Substitutions in an antibody Fv designed against MG376

The target was the uncharacterized protein MG376 from Mycoplasma genitalium.

Target sequence: MLNCVFLEGEIESTKWSHKKTGFLVTIKQKRLFGERSFTDFFVFYANGQLAFELEAYTQKFKTISIEGILRTYLEKRSGIWKTTIEVVKIMKPNSKVMIDYQES

Starting heavy and light chains, each numbered sequentially: VH: EVQLVQSGAEVKKPGASVKVSCKASGYTFTDGSTHWVRQAPGQGLEWIGGIIPLVDAAKYRQKFQGRVTMTADTSTSTVYMELSSLRSEDTAVYYCARLIYVYDPSGTLRSRLVWGQGTLVTVSS VL: DVQVTQSPSSLSASVGDRVTITCRSSQSITNDNGKASLSWYLHKPGKAPQLLIYEGSNRASGVPDRFSGSGSGTDFTLTISSLQPEDFATYYCMQYFGYPWTFGQGTKVEIK

Co-folded model of the target and the binder:
Amino acid sequence: MLNCVFLEGEIESTKWSHKKTGFLVTIKQKRLFGERSFTDFFVFYANGQLAFELEAYTQKFKTISIEGILRTYLEKRSGIWKTTIEVVKIMKPNSKVMIDYQES
Amino acid sequence: EVQLVQSGAEVKKPGASVKVSCKASGYTFTDGSTHWVRQAPGQGLEWIGGIIPLVDAAKYRQKFQGRVTMTADTSTSTVYMELSSLRSEDTAVYYCARLIYVYDPSGTLRSRLVWGQGTLVTVSS
Amino acid sequence: DVQVTQSPSSLSASVGDRVTITCRSSQSITNDNGKASLSWYLHKPGKAPQLLIYEGSNRASGVPDRFSGSGSGTDFTLTISSLQPEDFATYYCMQYFGYPWTFGQGTKVEIK
Repeated sequence: MLNCVFLEGEIESTKWSHKKTGFLVTIKQKRLFGERSFTDFFVFYANGQLAFELEAYTQKFKTISIEGILRTYLEKRSGIWKTTIEVVKIMKPNSKVMIDYQES
Repeated sequence: EVQLVQSGAEVKKPGASVKVSCKASGYTFTDGSTHWVRQAPGQGLEWIGGIIPLVDAAKYRQKFQGRVTMTADTSTSTVYMELSSLRSEDTAVYYCARLIYVYDPSGTLRSRLVWGQGTLVTVSS
Repeated sequence: DVQVTQSPSSLSASVGDRVTITCRSSQSITNDNGKASLSWYLHKPGKAPQLLIYEGSNRASGVPDRFSGSGSGTDFTLTISSLQPEDFATYYCMQYFGYPWTFGQGTKVEIK
């Protein structure tokens, strides 16, 4: 089944979950629309040993590329299905790909 | 198929250093991490530390801090562990183990270790 | 540090017996998605540790189905449903939830 996300951007913030079982990373991407600039923020996470690898990466580098998968969970309080991004592979960005995003 | 091949047995005198290699094949070298575990005669298994080749970052068990160095050479897909100031209690079989991530058929990301064959390091006067 | 404690430290058994080994961690080692960072190994002198069970309950490739792992949170069990001659060995659990990685002290399974 096809379920794959590729994200790349500038690391904005990081944190461990409350139980320190997952490591969360927020990245930002800038895009242009005419003369306006928009910033998107994406959050992804890793669990287990990959969480420690993700933390180690974010402590050393300012930009990151990841392969991830979309996951869902039911938020018990709201009864609403939420979508999250689970990291499956950490990569260094290709320098040619790290050009700022632009939209016409 | 992931395979790890370690360097051969070593005999060292107290105070010397040893450098054990672990060459990986059948897996992208910069994915995951490589760890070192030892077993002294009559003892259990002991984690020494691990290295993440992608970021060239290592963590060591505190008792080895200052005596152990782990490095990665991406051009040869090889991780090295160097243990210095050897003592007789460092006599052990040293294993490298690679933590890999694979999808199972249900789409769940799983993690497991693949082990090298072991390297006997003997420290005697 | 997360400690793991294995029980028993040794046992004597006959071929065909059911064997149960337990491993307890000092804190929960189950991550946010329900996967336990615990593995079970079989170890014989002169050989590399052989992975039996990973993530608490997943049998590794090529491992006979007489081996099973169960448990979650802090309590984990390795079961050998019908002991075979090749199963006389020392068994270790290991947590890889956090650094340092820690092993149980081992359970030696000896022939009666």

All structures and effects described here were computed rather than measured, and real binding may differ.

The first variant carried light Asn31Thr, replacing an asparagine that rested against target Asn47. The substitution gave an improved predicted affinity, and this variant became the reference, the design on which further changes were built and judged. Threonine only grazed target Thr21 and Gly48, so its contacts did not explain the gain.

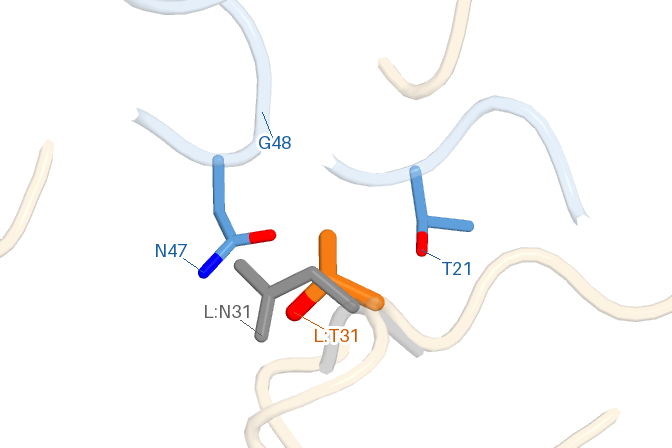
Light Asn31Thr, with the old side chain in gray, the new one in orange, and target Thr21, Asn47 and Gly48 in blue. Each close-up shows one of several predicted models, with close polar atoms joined by dashes; some don't hold up in repeat predictions, and the text doesn't count them.

Heavy Leu109Met/light Asp32Asn changed a leucine touching target Val88 and an aspartate hydrogen-bonded to target Ser17 and Thr21. The pair disfavored modelled binding and was dropped. Methionine added contact with target Leu50, while asparagine bonded to target Thr21 and Asn47 but not Ser17. Losing the aspartate's charge may have mattered, although neither substitution was isolated.

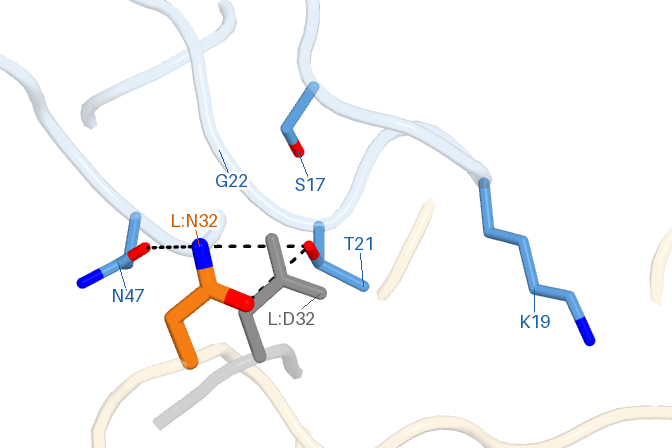
Light Asp32Asn with target Ser17, Thr21 and Asn47.

Heavy Gly32Ser/light Gly98Asn replaced glycines lying loosely beside target Glu53 and target Gln49 and Phe52, respectively. Predicted binding was greatly weakened relative to the reference. Neither new side chain made much contact, and heavy Asp31 lost its salt bridge to target Lys89, while heavy Tyr101 lost its bond to the target Leu50 backbone. Replacing a flexible glycine may have shifted the loops.

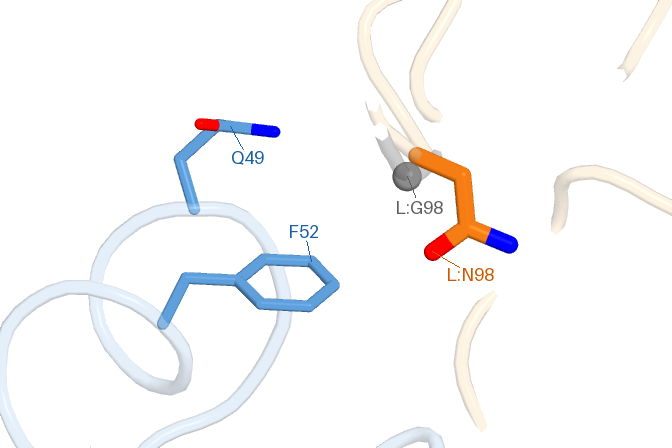
Light Gly98Asn with target Gln49 and Phe52.

Light Tyr99Ser replaced a tyrosine that hydrogen-bonded to target Gln49 and lay against Phe52. It gave a severely compromised computed affinity. Serine scarcely reached either residue, and heavy Tyr101 again lost its bond to target Leu50. A hydroxyl apparently could not serve here without the ring's reach and surface.

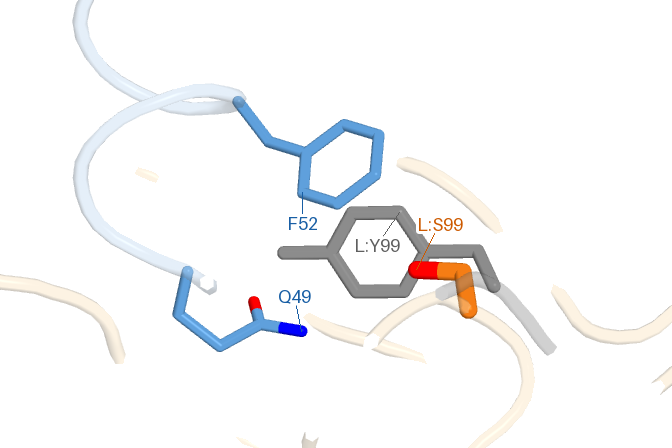
Light Tyr99Ser with target Gln49 and Phe52.

Light Phe97Leu exchanged a ring that leaned on target Thr21. The substitution favored predicted binding and entered the reference. Leucine kept that contact and added a hydrogen bond from its backbone to target Gln49, perhaps because the smaller side chain let the loop settle closer.

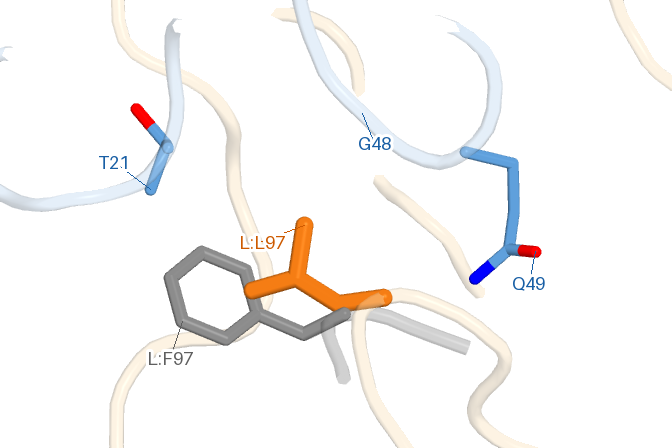
Light Phe97Leu with target Thr21, Gly48 and Gln49.

Light Asn33Thr altered a residue in contact with target Asn47. Expected binding was essentially unchanged, and the reference stood. Threonine rested on target Tyr45 instead, apparently an even trade.

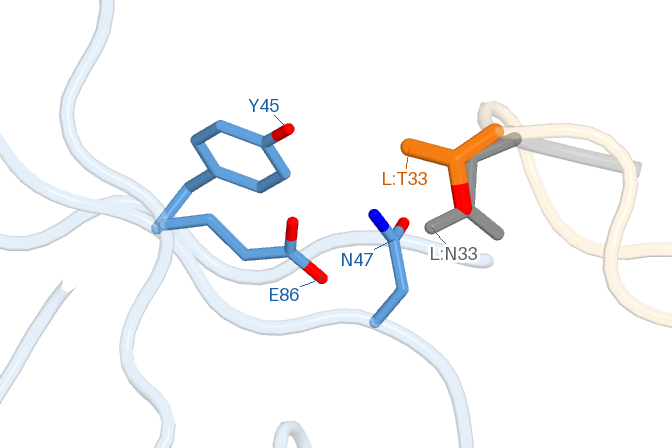
Light Asn33Thr with target Tyr45, Asn47 and Glu86.

Heavy Asp31Thr/light Trp101Phe replaced the salt-bridge partner of target Lys89 and a tryptophan lying against target Gln49. Together they gave a compromised predicted affinity. Phenylalanine preserved the tryptophan's contact, but neutral threonine only brushed the lysine. The missing charge pair was a plausible, unproven cause, and new contacts from heavy Gly26 and Tyr27 to target Tyr101 did not compensate.

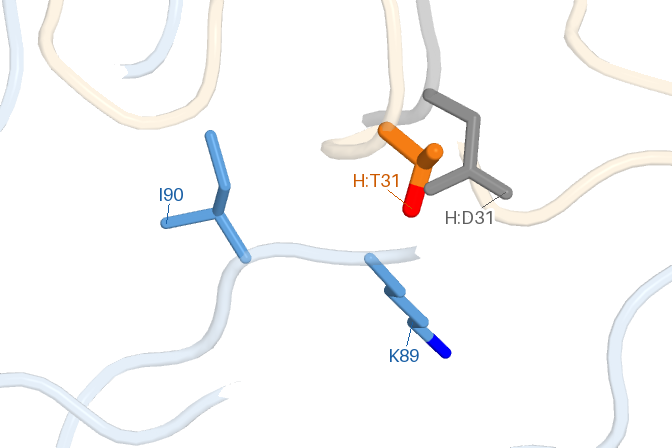
Heavy Asp31Thr with target Lys89 and Ile90.

Heavy Gly107Leu added a side chain where glycine had no consistent target contact. The change disfavored computed binding. Leucine met target Met1, and its backbone bonded to target Arg71, but the backbones of light Tyr96 and Leu97 lost their bonds to target Gln49. A local gain seemed to have cost more elsewhere.

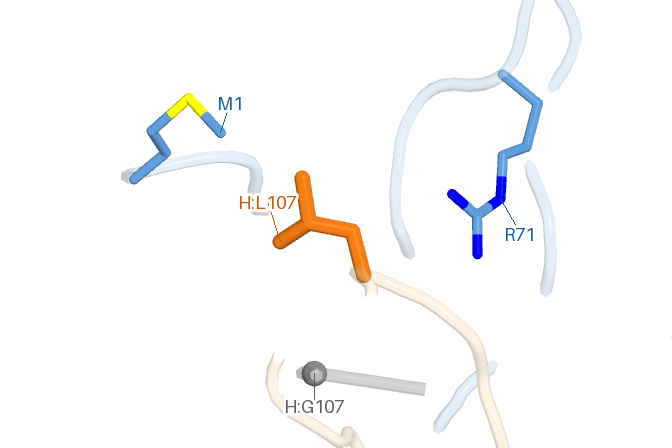
Heavy Gly107Leu with target Met1 and Arg71.

Heavy Val55Phe enlarged a valine that sat against target Ala56, Tyr57 and Phe61, with its backbone bonded to target Lys60. Modelled binding was far weaker than for the reference. The phenylalanine could not be placed reliably, so its contacts were unknown. The ring was probably too bulky for this spot beside the target helix.

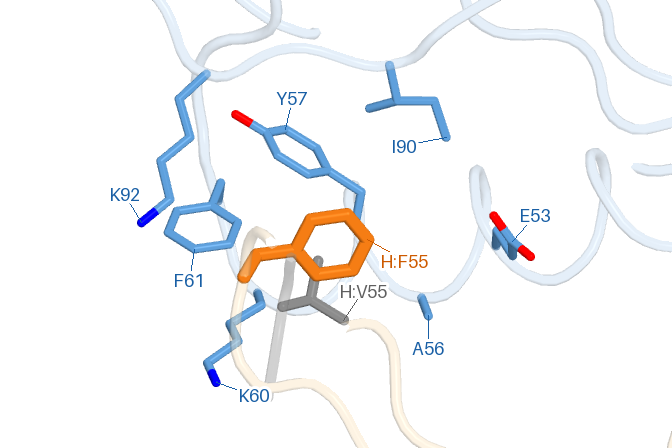
Heavy Val55Phe with target Ala56, Tyr57, Lys60 and Phe61.

Light Thr31Ser/Leu97Asn changed a threonine that by then touched target Asn47 and the leucine engaging target Thr21 and Gln49. Predicted affinity was roughly conserved, and the pair was not kept. Serine made no lasting contact, and asparagine only skimmed target Phe52. Small rearrangements, including light Asp32 settling against target Thr21, may have offset the losses.

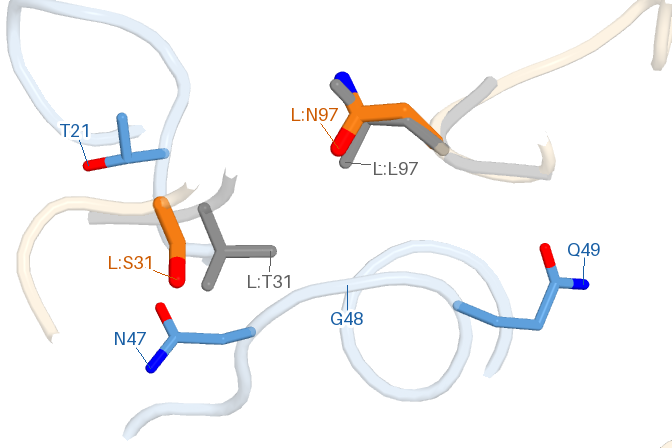
Light Thr31Ser/Leu97Asn with target Thr21, Asn47, Gly48 and Gln49.

Light Asp32Asn/Trp101Leu replaced the aspartate bonded to target Ser17 and Thr21 and the ring against target Gln49. The combination disfavored expected binding. Both new residues made only marginal contact, and light Leu97 lost its bond to target Gln49. Both variants containing light Asp32Asn had thus fared worse, which suggested a preference for aspartate without isolating it.

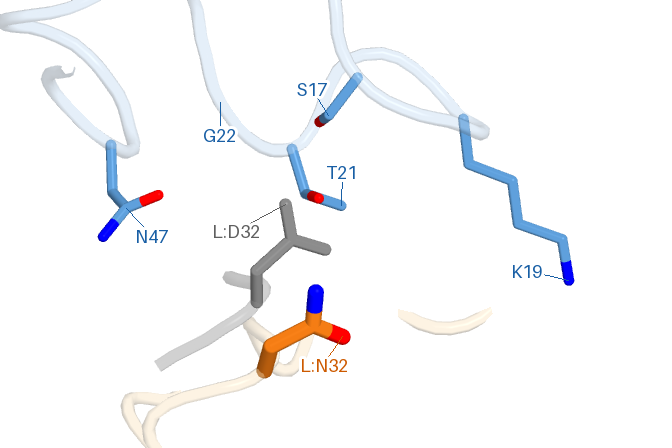
Light Asp32Asn with target Ser17, Thr21 and Gly22.

Light Tyr96Phe removed the hydroxyl from a residue whose backbone bonded to target Gln49. Predicted binding stayed level with the reference, which kept its tyrosine. The bond survived, as was reasonable for an interaction that never used the hydroxyl.

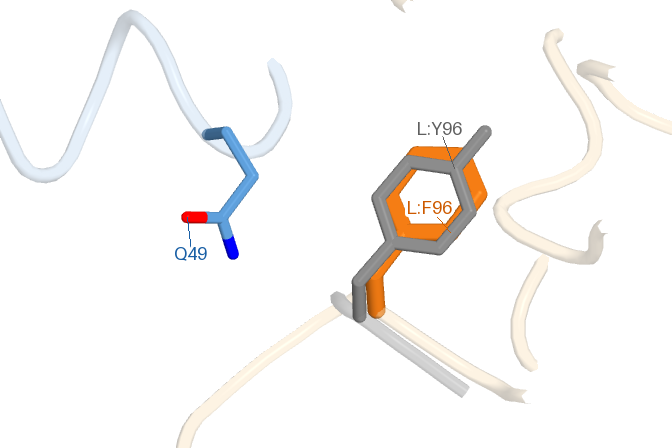
Light Tyr96Phe with target Gln49.

Heavy Gly107Leu/light Gly98Tyr replaced one glycine without a regular partner and another at the fringe of target Gln49 and Phe52. The pair gave a slightly improved computed affinity and joined the reference. The leucine backbone bonded to target Arg71, and tyrosine bonded to the target Lys19 backbone. Since the leucine alone had been unfavorable in the same background, the tyrosine probably supplied the benefit, by itself or in combination.

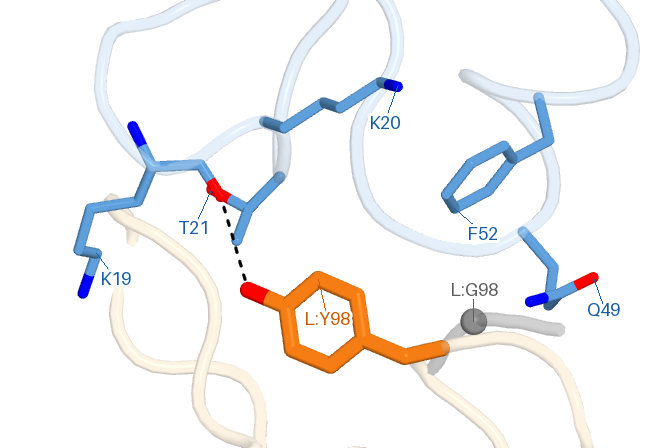
Light Gly98Tyr with target Lys19, Gln49 and Phe52.

Heavy Leu99Asn put a polar residue in place of a leucine resting on target Gln49. It slightly disfavored modelled binding. Asparagine hardly met target Gln49 or Glu53, and light Lys35 lost a salt bridge to target Glu86. Leucine's larger nonpolar surface presumably filled the space better.

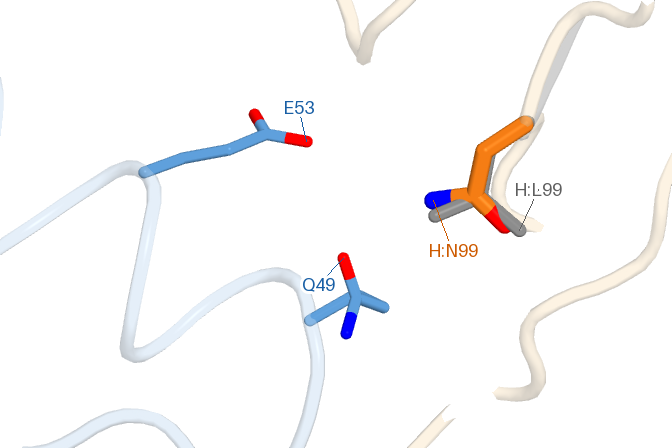
Heavy Leu99Asn with target Gln49 and Glu53.

Heavy Ala57Thr/light Asn33Asp/light Trp101Phe changed an alanine with no stable contact, an asparagine then only brushing target Asn47 and Glu86, and the tryptophan against target Gln49. Predicted binding improved slightly, making this the reference. Threonine hydrogen-bonded to target Lys60, aspartate bonded to target Asn47 despite the nearby negative charge of Glu86, and phenylalanine stayed against target Gln49. Light Tyr98 also exchanged its bond to target Lys19 for contact with Phe52. The new bonds may have helped, but no single substitution could be credited.

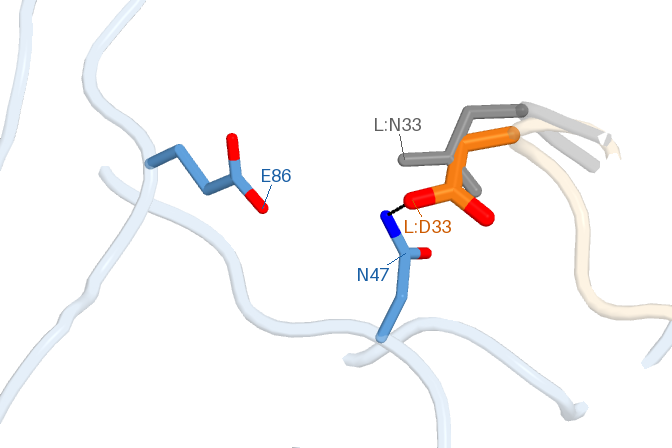
Light Asn33Asp with target Asn47 and Glu86.

Light Thr30Asp replaced a threonine in glancing contact with target Lys19 and Thr21. Expected affinity was conserved, and the substitution was left out. Aspartate only skirted target Thr21, so the position seemed peripheral, although light Tyr99 lost its bond to target Gln49.

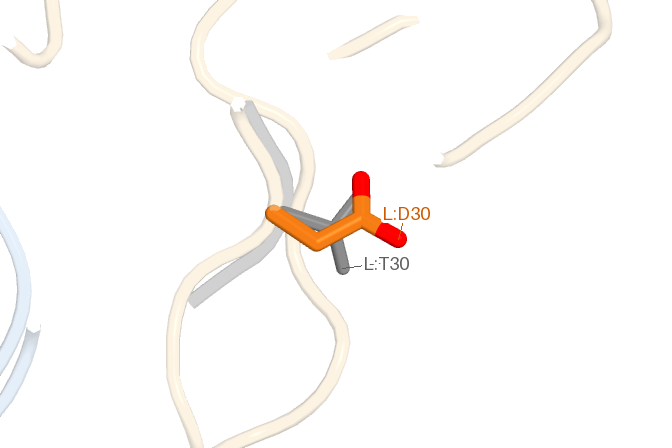
Light Thr30Asp, with no target residue near enough to be drawn.

Light Phe101Leu removed the ring lying against target Gln49. Its influence on predicted binding was neutral, and phenylalanine was retained. Leucine made little contact, but light Tyr96 and Tyr98 recovered their bonds to target Gln49 and Lys19, respectively, possibly balancing the loss.

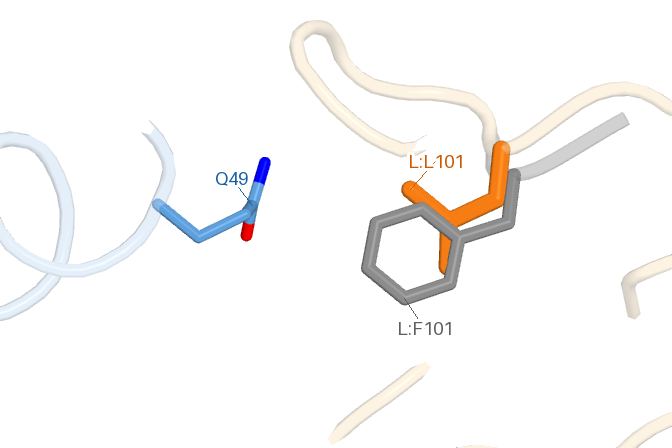
Light Phe101Leu with target Gln49.

Light Asp33Asn reverted the aspartate that bonded to target Asn47 near Glu86. Computed binding was about unchanged, so the aspartate stayed. Asparagine still touched target Asn47, without the hydrogen bond or the charge repulsion. These effects may have cancelled, and the aspartate was probably not the main source of the triple substitution's gain.

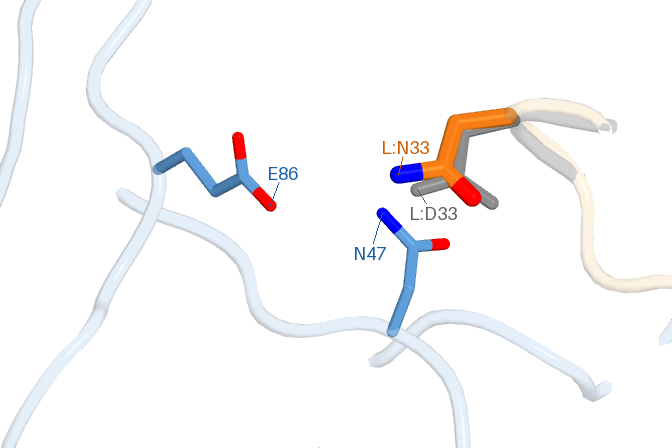
Light Asp33Asn with target Asn47 and Glu86.

Heavy Tyr103Leu/light Ser37Leu replaced a tyrosine against target Ile69 and a serine without persistent contact. The pair gave a slightly improved predicted affinity and was kept. Heavy Leu103 maintained the contact, while light Leu37 just reached target Gly48 and Gln49. These modest changes did not clearly explain the gain.

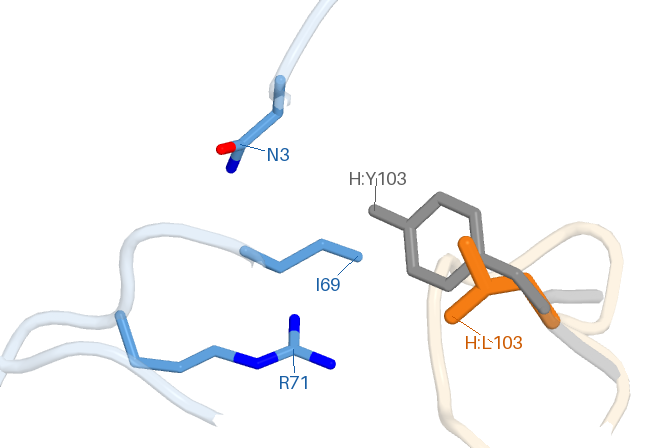
Heavy Tyr103Leu with target Asn3, Ile69 and Arg71.

This variant was the best overall, with a confidently modelled interface and predicted binding far better than at the start. It carried heavy Ala57Thr/Tyr103Leu/Gly107Leu and light Asn31Thr/Asn33Asp/Ser37Leu/Phe97Leu/Gly98Tyr/Trp101Phe.

Final sequences: VH: EVQLVQSGAEVKKPGASVKVSCKASGYTFTDGSTHWVRQAPGQGLEWIGGIIPLVDTAKYRQKFQGRVTMTADTSTSTVYMELSSLRSEDTAVYYCARLIYVLDPSLTLRSRLVWGQGTLVTVSS VL: DVQVTQSPSSLSASVGDRVTITCRSSQSITTDDGKALLSWYLHKPGKAPQLLIYEGSNRASGVPDRFSGSGSGTDFTLTISSLQPEDFATYYCMQYLYYPFTFGQGTKVEIK

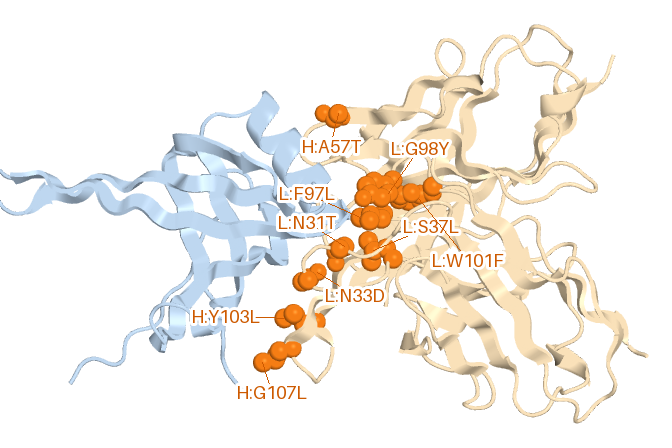
The final complex, with the target in pale blue, the binder in pale orange and side chains that differ from the start as orange spheres.

Overall, the predictions favored a binder that covered the target helix from Gln49 to Lys60. Around target Gln49, they preferred tyrosine to serine at light 99, leucine to phenylalanine at light 97 and, slightly, leucine to asparagine at heavy 99. Farther along, they preferred compact valine at heavy 55. Heavy Ile52, Leu54 and Tyr101 also lined this helix but were never varied.

Beside the helix, the favored designs kept acidic side chains at heavy 31, opposite target Lys89, and at light 32, beside target Ser17 and Thr21, although that evidence came from paired substitutions. Leucines at heavy 103 and 109 covered the nonpolar target strand residues Ile69 and Val88, and tyrosine at light 98 was favorable alongside heavy Leu107. Light 30, 33, 96 and 101 tolerated the single substitutions tried.

The predictions argued most strongly against a bulky ring at heavy 55, a short side chain at light 99 and the heavy Gly32Ser/light Gly98Asn pair. They also suggested judging any new contact by what it displaced across the rest of the interface.